Designing a minibinder against a Klebsiella immunity protein

How does a small protein cover greasy side chains while satisfying the charges scattered among them? That is the problem posed by this site on a contact-dependent growth inhibition system immunity protein from Klebsiella spallanzanii, where leucine, isoleucine and aromatic rings lie alongside arginine, lysine and aspartate. Every structure and outcome here is a computed prediction, with no binding measured.

Target sequence: MKNIHLTQGDNASVSFNGDLYSIVTLSGCRILINDYESYCSILNADSSDFDLGSAVCVALDNSKIVNPEENCFFDRDRVGIHYKKWVANIMQKYSYKTKKVMFKKMNLCNIRRVNGVITIEPMCHDKLESWSGDRISESDYVIIPDTVSYEDVGAALRLAFARCKSRV

Starting binder, 73 residues: MKLSEKIKKFFKEMYELFKDDPLMKKLLEKVEDILEGDGAENLGNITFLGEKYLSDPEKKFKRKFHEIFFKSE

This is the structural model for those sequences.
């Protein structure tokens, strides 16, 4: 089995729906989920590349390897409560009347930082609240050294969002 | 076959696939529990390691998970 410290790296998820960016740490062990308690930032759509890149890097810095046998990170109720809270906070802040309005045009990129490389993976919006790698090829990824500036990370993220797909 | 039955069959297959991997078996138990409680609402929150770091069993898990939970009807 590969050493997880050398393969998982640091991970984050970014959502964008035209009004806002949501930048959240991804943590776990071989399987990763949103880690709202480690880092979650909601930025307006007009945020600079520098601010986006800075937030992404903070989210990546907070990414953790989490032992599911020793804590409640993966517990059903905890995961559900945090998701519902994240949805409710955004709907309140942006005055969305329904989840449909919030999610209809939402795209998602997964970001990984491992072995000196940041890889931004655009995703496909498959269902109202679901994204996957379907219809995305490795040629769609945006790949940069982990030594680039925050502004360069933000610009790379915007490029990756332009490559997102949707069935919604 | 109903979605709940497809999910149960998927996890039964994965438990057998990872029978000698205690950590992954524990993760599968947690993921199954999450999906039964907040399933579709949390599907976008579950991600995997980069493709070049996945073992063949993990690649199979990712592919079948995607077929069940992310594909359009």
């Amino acid at each position: 089995m590969k050493n997880i410290h050398l393969t998982q790296g640091d991970n984050a998820s970014v959502s964008f729906n035209g009004d806002l960016y949501s930048i959240v740490t991804l943590s776990g062990c071989r399987i990763l989920i949103n880690d709202y308690e480690s880092y979650c930032s909601i930025l307006n759509a007009d945020s600079s590349d520098f601010d986006l890149g800075s937030a992404v890097c903070v989210a990546l810095d907070n990414s953790k390897i989490v032992n599911p046998e020793e804590n409640c990170f993966f517990d059903r109720d905890r995961v559900g409560i945090h998701y519902k809270k994240w949805v409710a906070n955004i709907m309140q802040k942006y005055s969305y009347k329904t989840k449909k309005v919030m999610f209809k045009k939402m795209n998602l990129c997964n970001i990984r930082r491992v072995n000196g490389v940041i890889t931004i993976e655009p995703m496909c919006h498959d269902k109202l609240e679901s994204w996957s790698g379907d219809r995305i090829s490795e040629s769609d990824y945006v790949i940069i050294p982990d030594t680039v500036s925050y502004e360069d990370v933000g610009a790379a993220l915007r490029l990756a969002f332009a490559r997102c797909k949707s069935r919604v | 076959m109903k979605l709940s039955e497809k999910i149960k069959k998927f996890f039964k297959e994965m438990y057998e696939l990872f029978k000698d991997d205690p950590l992954m078996k524990k993760l599968l138990e947690k993921v199954e529990d999450i999906l039964e409680g907040d399933g579709a609402e949390n599907l976008g929150n579950i991600t995997f390691l980069g493709e070049k770091y996945l073992s063949d069993p993990e690649k199979k898990f990712k592919r079948k998970f995607h077929e069940i939970f992310f594909k359009s009807e």

Each step makes replacements in the parent, the best binder so far, and is judged against it.

In the starting binder, Met24 rests against target Arg30, while Glu41 touches target Tyr83 and forms a salt bridge with Lys99. Which way do p.Met24Ala and p.Glu41Ala push predicted binding?

Result: Sharply downward. Ala24 hardly reaches Arg30, and Ala41 keeps Tyr83 but cannot pair with Lys99. Lost packing and lost charge could both contribute.

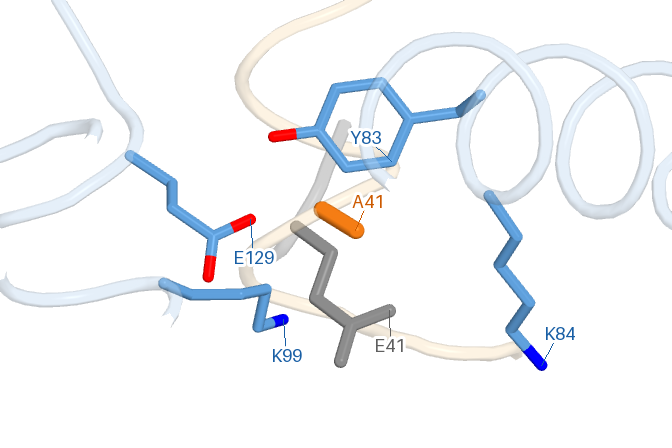
The p.Glu41Ala site near target Tyr83 and Lys99, with the old side chain gray, the new one orange and target residues blue. Dashes in these pictures mark polar contacts in a single prediction; only those that persist from model to model count as bonds in the text.

Binder Asn45 hydrogen-bonds to target Asn34, and Leu49 lies against target Gln8 and Arg30. Does a variant with p.Asn45Asp and p.Leu49Gln retain less predicted affinity?

Result: Yes, it retains less. Asp45 keeps its hydrogen bond, and Gln49 adds bonds to target Thr7 and the Gln8 backbone. These may not repay the cost of pulling more polar groups out of water.

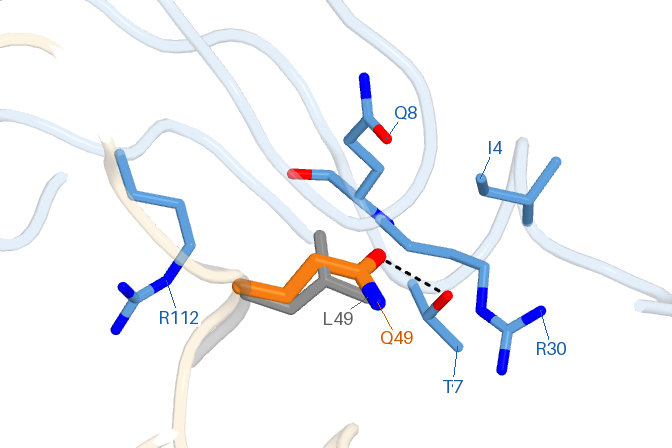
The p.Leu49Gln site with target Thr7, Gln8 and Arg30.

Binder Phe18 grazes target Arg30, while Leu23, in helix 2, sits against target Cys29 and Pro68. How would binding shift with p.Phe18Tyr and p.Leu23Ser?

Result: It would likely weaken greatly. Tyr18 remains marginal, and Ser23 loses Cys29 and only brushes Pro68. Uncovering this nonpolar patch is the likelier cause.

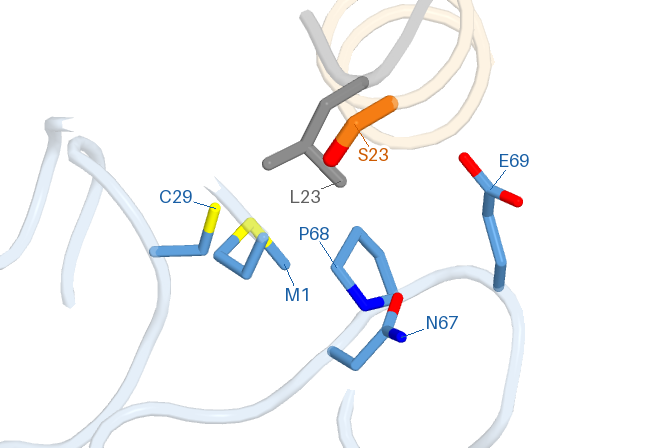
The p.Leu23Ser site with target Cys29, Pro68 and Glu69.

Binder Gly44, in helix 3, skims target Trp131, and Leu49 still meets target Gln8 and Arg30. Do p.Gly44Gln and p.Leu49Ala improve the fit?

Result: No, modelled binding worsens considerably. Gln44 hydrogen-bonds to target Tyr83 and touches Glu129 and Trp131, but Ala49 makes only glancing contact. Both steps that remove Leu49 suffer, suggesting its nonpolar bulk matters, though neither isolates it.

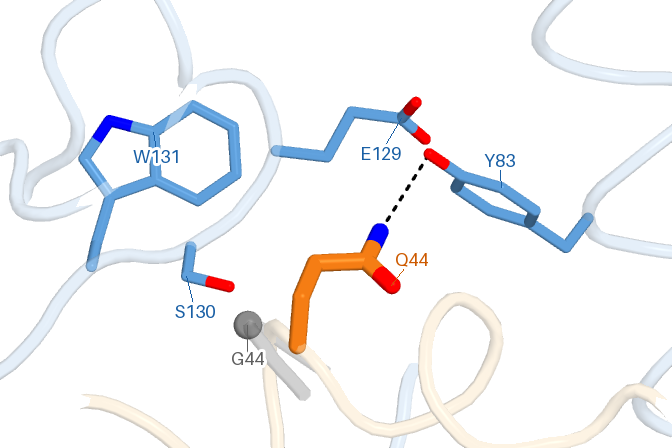
The p.Gly44Gln site with target Tyr83, Glu129 and Trp131.

Binder Asp38 hardly touches target Lys84. Thr47 meets target Leu26 and shares a backbone hydrogen bond with Leu32. True or false: p.Asp38Thr with p.Thr47Phe would cost some binding.

Result: False; predicted binding is about the same, and the parent stays. Thr38 has no steady contact. Phe47 keeps the backbone bond, which needs no particular side chain, and reaches target Ser13 and Leu108, without net benefit.

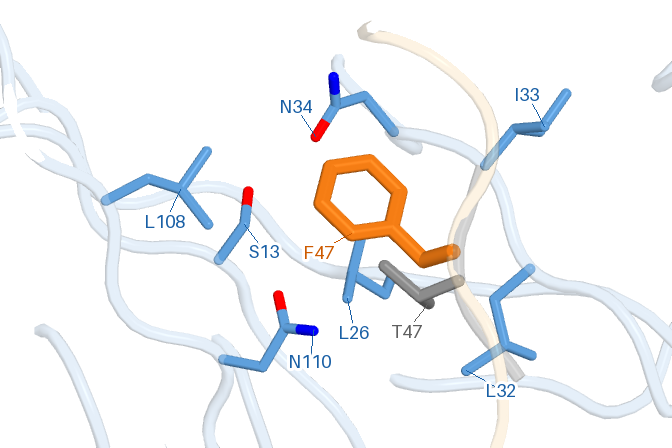
The p.Thr47Phe site with target Ser13, Leu26, Leu32 and Leu108.

Binder Leu27 covers target Pro68 and Phe74, and Asn42 touches target Tyr83. Do p.Leu27Glu and p.Asn42Ala loosen the binder's hold?

Result: Yes, the predicted hold is reduced. Ala42 still meets Tyr83, but Glu27 leaves Phe74 and lies against target Cys29, Ile31 and Pro68, probably poor company for a carboxylate. Binder Glu41 also loses its salt bridge.

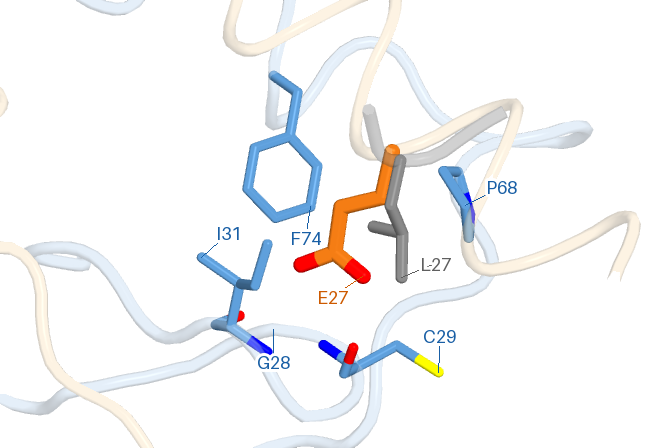
The p.Leu27Glu site with target Cys29, Ile31, Pro68 and Phe74.

Binder Lys26 lies along target Pro68 and Glu69, and Asn45 bonds to target Asn34. In which direction do p.Lys26Ile and p.Asn45Gln move computed binding?

Result: Upward, and both are carried into the new parent. Ile26 keeps the same neighbors, while the longer Gln45 trades Asn34 for target Tyr83. Isoleucine may suit the proline ring and glutamine may span the gap better, but their shares cannot be separated.

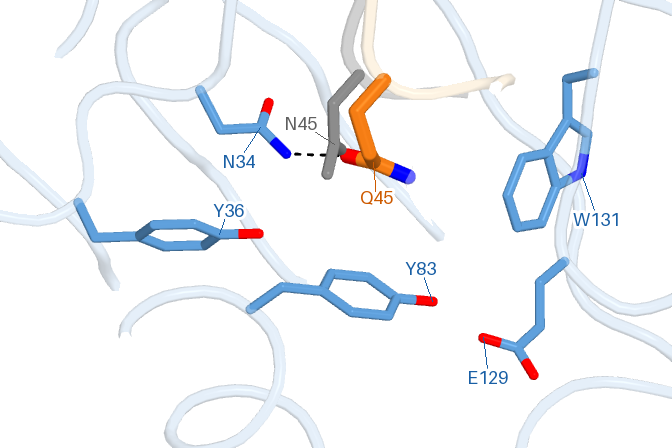
The p.Asn45Gln site with target Asn34, Tyr36 and Tyr83.

Binder Asp33 forms a salt bridge with target Arg76, and Ile46 lightly brushes target Ile31, Leu32 and Ile33. Is less affinity expected with p.Asp33His and p.Ile46Arg?

Result: Yes, far less. His33 hydrogen-bonds to Arg76 but gives up the charge pairing, and Arg46 brings a positive charge against target Ile33. Either mismatch could be costly.

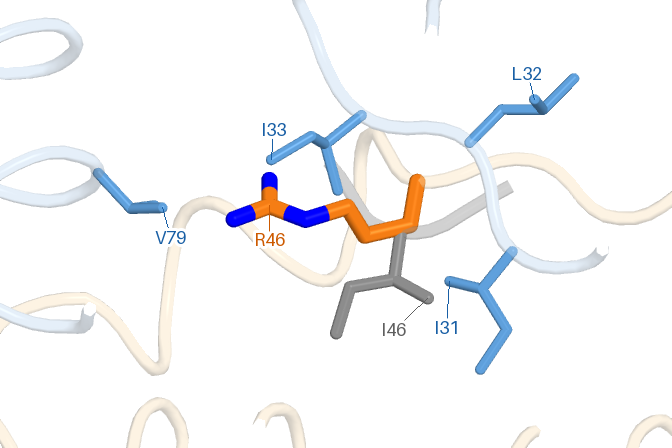
The p.Ile46Arg site with target Ile31, Leu32, Ile33 and Val79.

Binder Tyr53 rests on target Thr7 and Val114 and hydrogen-bonds to Asn115. Glu58, in helix 4, pairs with target Arg30. What would p.Tyr53His and p.Glu58Trp do to binding?

Result: It would probably weaken a great deal. The smaller His53 finds no stable partner. Trp58 lies against target Arg30 and Ile31, but its bulk apparently cannot compensate for the missing charge pair and tyrosine contacts.

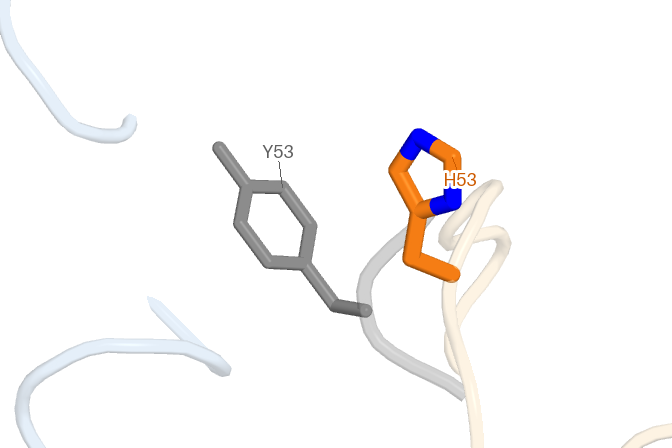
The p.Tyr53His site, with the old binder laid onto the new pose and no target residue close enough to draw.

Binder Lys30 touches target Phe74 and forms a salt bridge with Asp75, while Ile34 nestles against target Arg76 and Val79. Do p.Lys30Ala and p.Ile34Ala improve complementarity?

Result: No, predicted binding is much worse. The variant cannot be placed reliably, so its contacts are unknown. Together, these side chains may help seat helix 2.

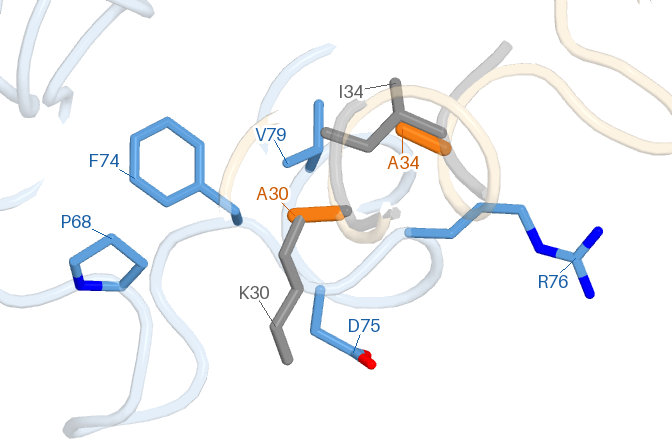
The p.Lys30Ala and p.Ile34Ala sites with target Phe74, Asp75, Arg76 and Val79.

Binder Glu58 pairs with target Arg30, and Phe61 leans on target Ile31. True or false: p.Glu58Leu with p.Phe61Ile would sacrifice binding.

Result: True, the predicted loss is large. Leu58 touches Arg30 without balancing its charge, and Ile61 loses steady contact. Both steps that remove Glu58 fare badly, which points to its salt bridge, although each includes another replacement.

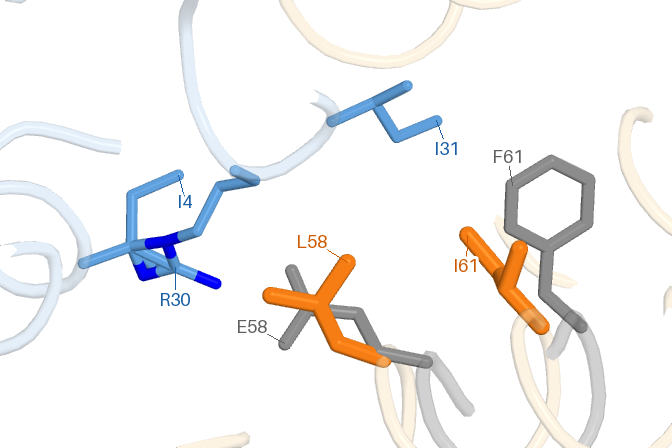
The p.Glu58Leu and p.Phe61Ile sites with target Ile4, Arg30 and Ile31.

In the current parent, binder Asp38 forms a salt bridge with target Lys84, and Ile46 just skirts target Ile31 to Ile33. Might p.Asp38Trp and p.Ile46Val reduce the hold?

Result: Yes, the modelled hold slackens. Trp38 spreads across target Arg76, Gly80 and Lys84 and bonds to the Arg76 backbone, while Val46 stays peripheral. The salt bridge goes, but removing Asp38 was tolerated earlier, so the cause is unclear.

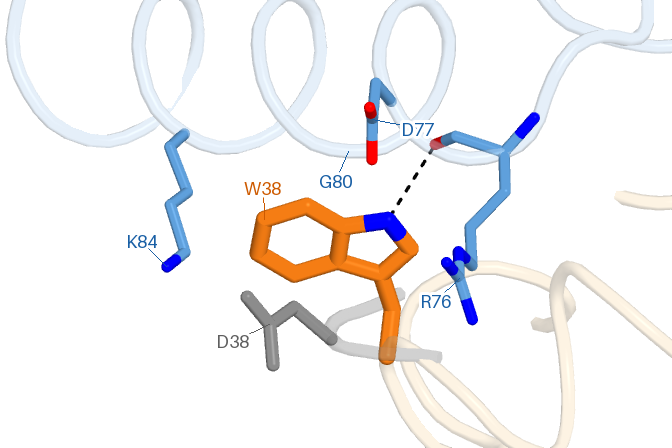
The p.Asp38Trp site with target Arg76, Gly80 and Lys84.

Binder Gln45 rests on target Tyr83, and Phe48 hydrogen-bonds through its backbone to target Arg112. Where do p.Gln45Met and p.Phe48Gln send predicted binding?

Result: Steeply downward. Met45 keeps Tyr83, but Gln48 loses the bond and scarcely reaches the target. The phenyl ring may help hold this binder loop in position, though losing the Gln45 amide could also matter.

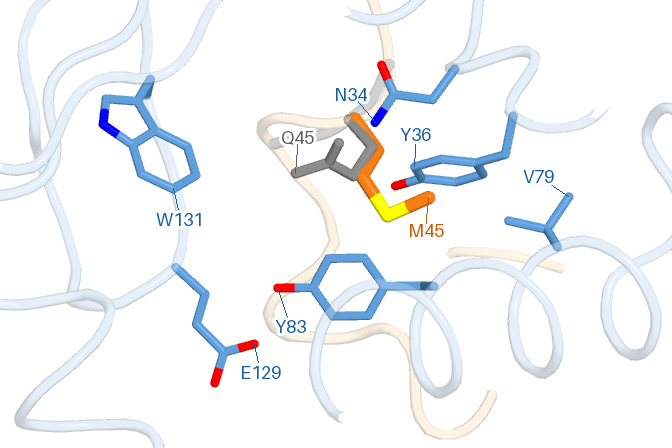
The p.Gln45Met site with target Asn34, Tyr36, Val79 and Tyr83.

Binder Gly50 grazes target Arg112, and Phe70 covers target Asp126 and Ser130 through Ser132. Does the variant with p.Gly50Tyr and p.Phe70Tyr keep less predicted affinity?

Result: Yes, it keeps less. Tyr50 meets target Arg112, Thr119 and Glu121, and the tyrosines bond to the backbones of Thr119 and Trp131, respectively. These added contacts do not explain the decline.

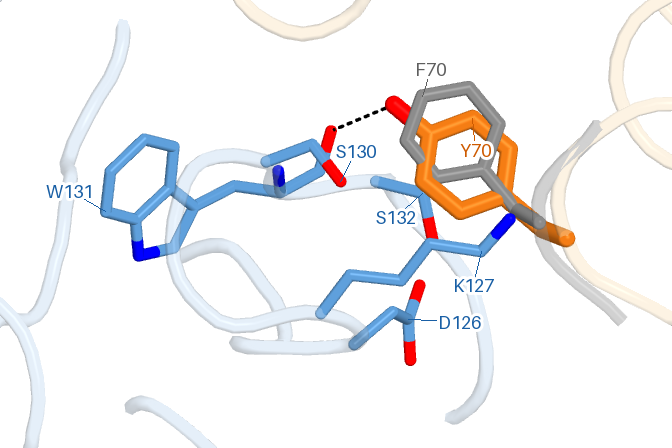
The p.Phe70Tyr site with target Asp126, Ser130, Trp131 and Ser132.

Binder Gly37 sits just off target Arg76, and Gly44 just off target Trp131. How would binding respond to p.Gly37Lys and p.Gly44Ser?

Result: It would probably strengthen, and both join the parent. Ser44 settles against Trp131, and Lys37 lies along Arg76 despite their like charges. Binder Gln45 gains a hydrogen bond to target Tyr36, while Tyr53 loses its bond to target Asn115. Replacing flexible glycines may steady the helices, though Gln44 did not rescue the earlier variant lacking Leu49.

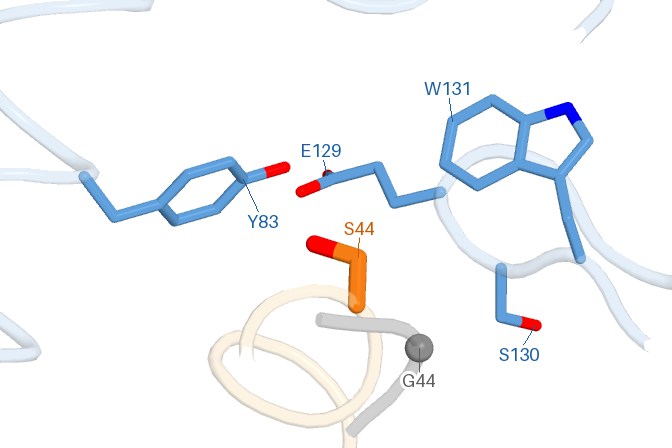
The p.Gly44Ser site with target Tyr83, Ser130 and Trp131.

Binder Val31 only brushes target Ile31, and Glu73 has no steady partner. Do p.Val31Ile and p.Glu73Asp improve the fit?

Result: No, computed binding is essentially unchanged, and the parent stays. The added methyl group brings binder Ile31 against target Ile31, perhaps too small a gain to register, and Asp73 remains uninvolved.

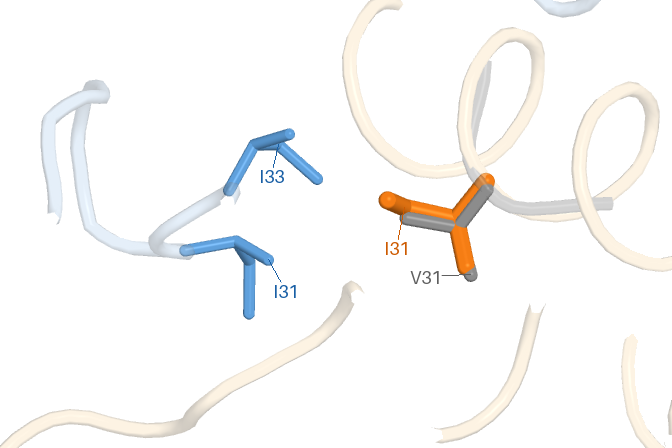
The p.Val31Ile site with target Ile31 and Ile33.

The best design therefore carries p.Lys26Ile, p.Gly37Lys, p.Gly44Ser and p.Asn45Gln. It has a confidently modelled interface and is predicted to bind far better than the starting binder.

Final sequence: MKLSEKIKKFFKEMYELFKDDPLMKILLEKVEDILEKDGAENLSQITFLGEKYLSDPEKKFKRKFHEIFFKSE

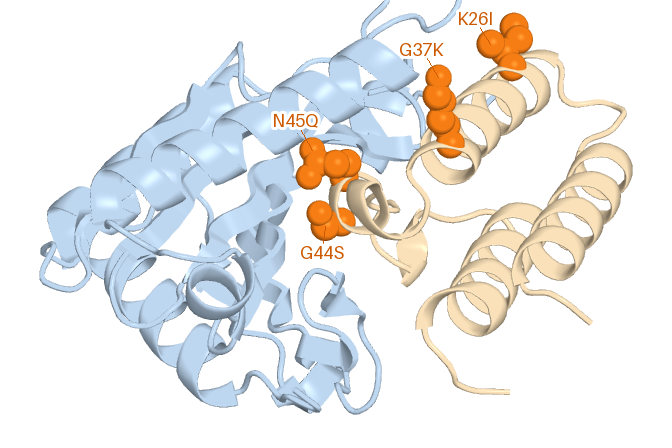
The whole final complex, target pale blue and binder pale orange, with side chains that differ from the start as orange spheres.

What does this target want? Because replacements came in pairs, each preference is an inference. The predictions favor nonpolar binder side chains at 23, 26 and 27 over the target's Pro68 patch, and at 34 against Val79. They favor keeping charge partners: binder Glu58 for target Arg30, Lys30 for Asp75, Asp33 for Arg76 and Glu41 for Lys99.

In the binder's central loop, they favor the backbone bond at 47 and the bulk of Phe48, Leu49 and Tyr53, with Phe61 and Phe70 retained in helix 4. Serine at 44 and glutamine at 45 appear to suit the area around target Trp131, Tyr36 and Tyr83, alongside binder Lys37 against target Arg76. The predictions discourage shrinking well-packed side chains, placing charges against nonpolar patches and trading salt bridges for bulk, even when the replacement makes new contacts.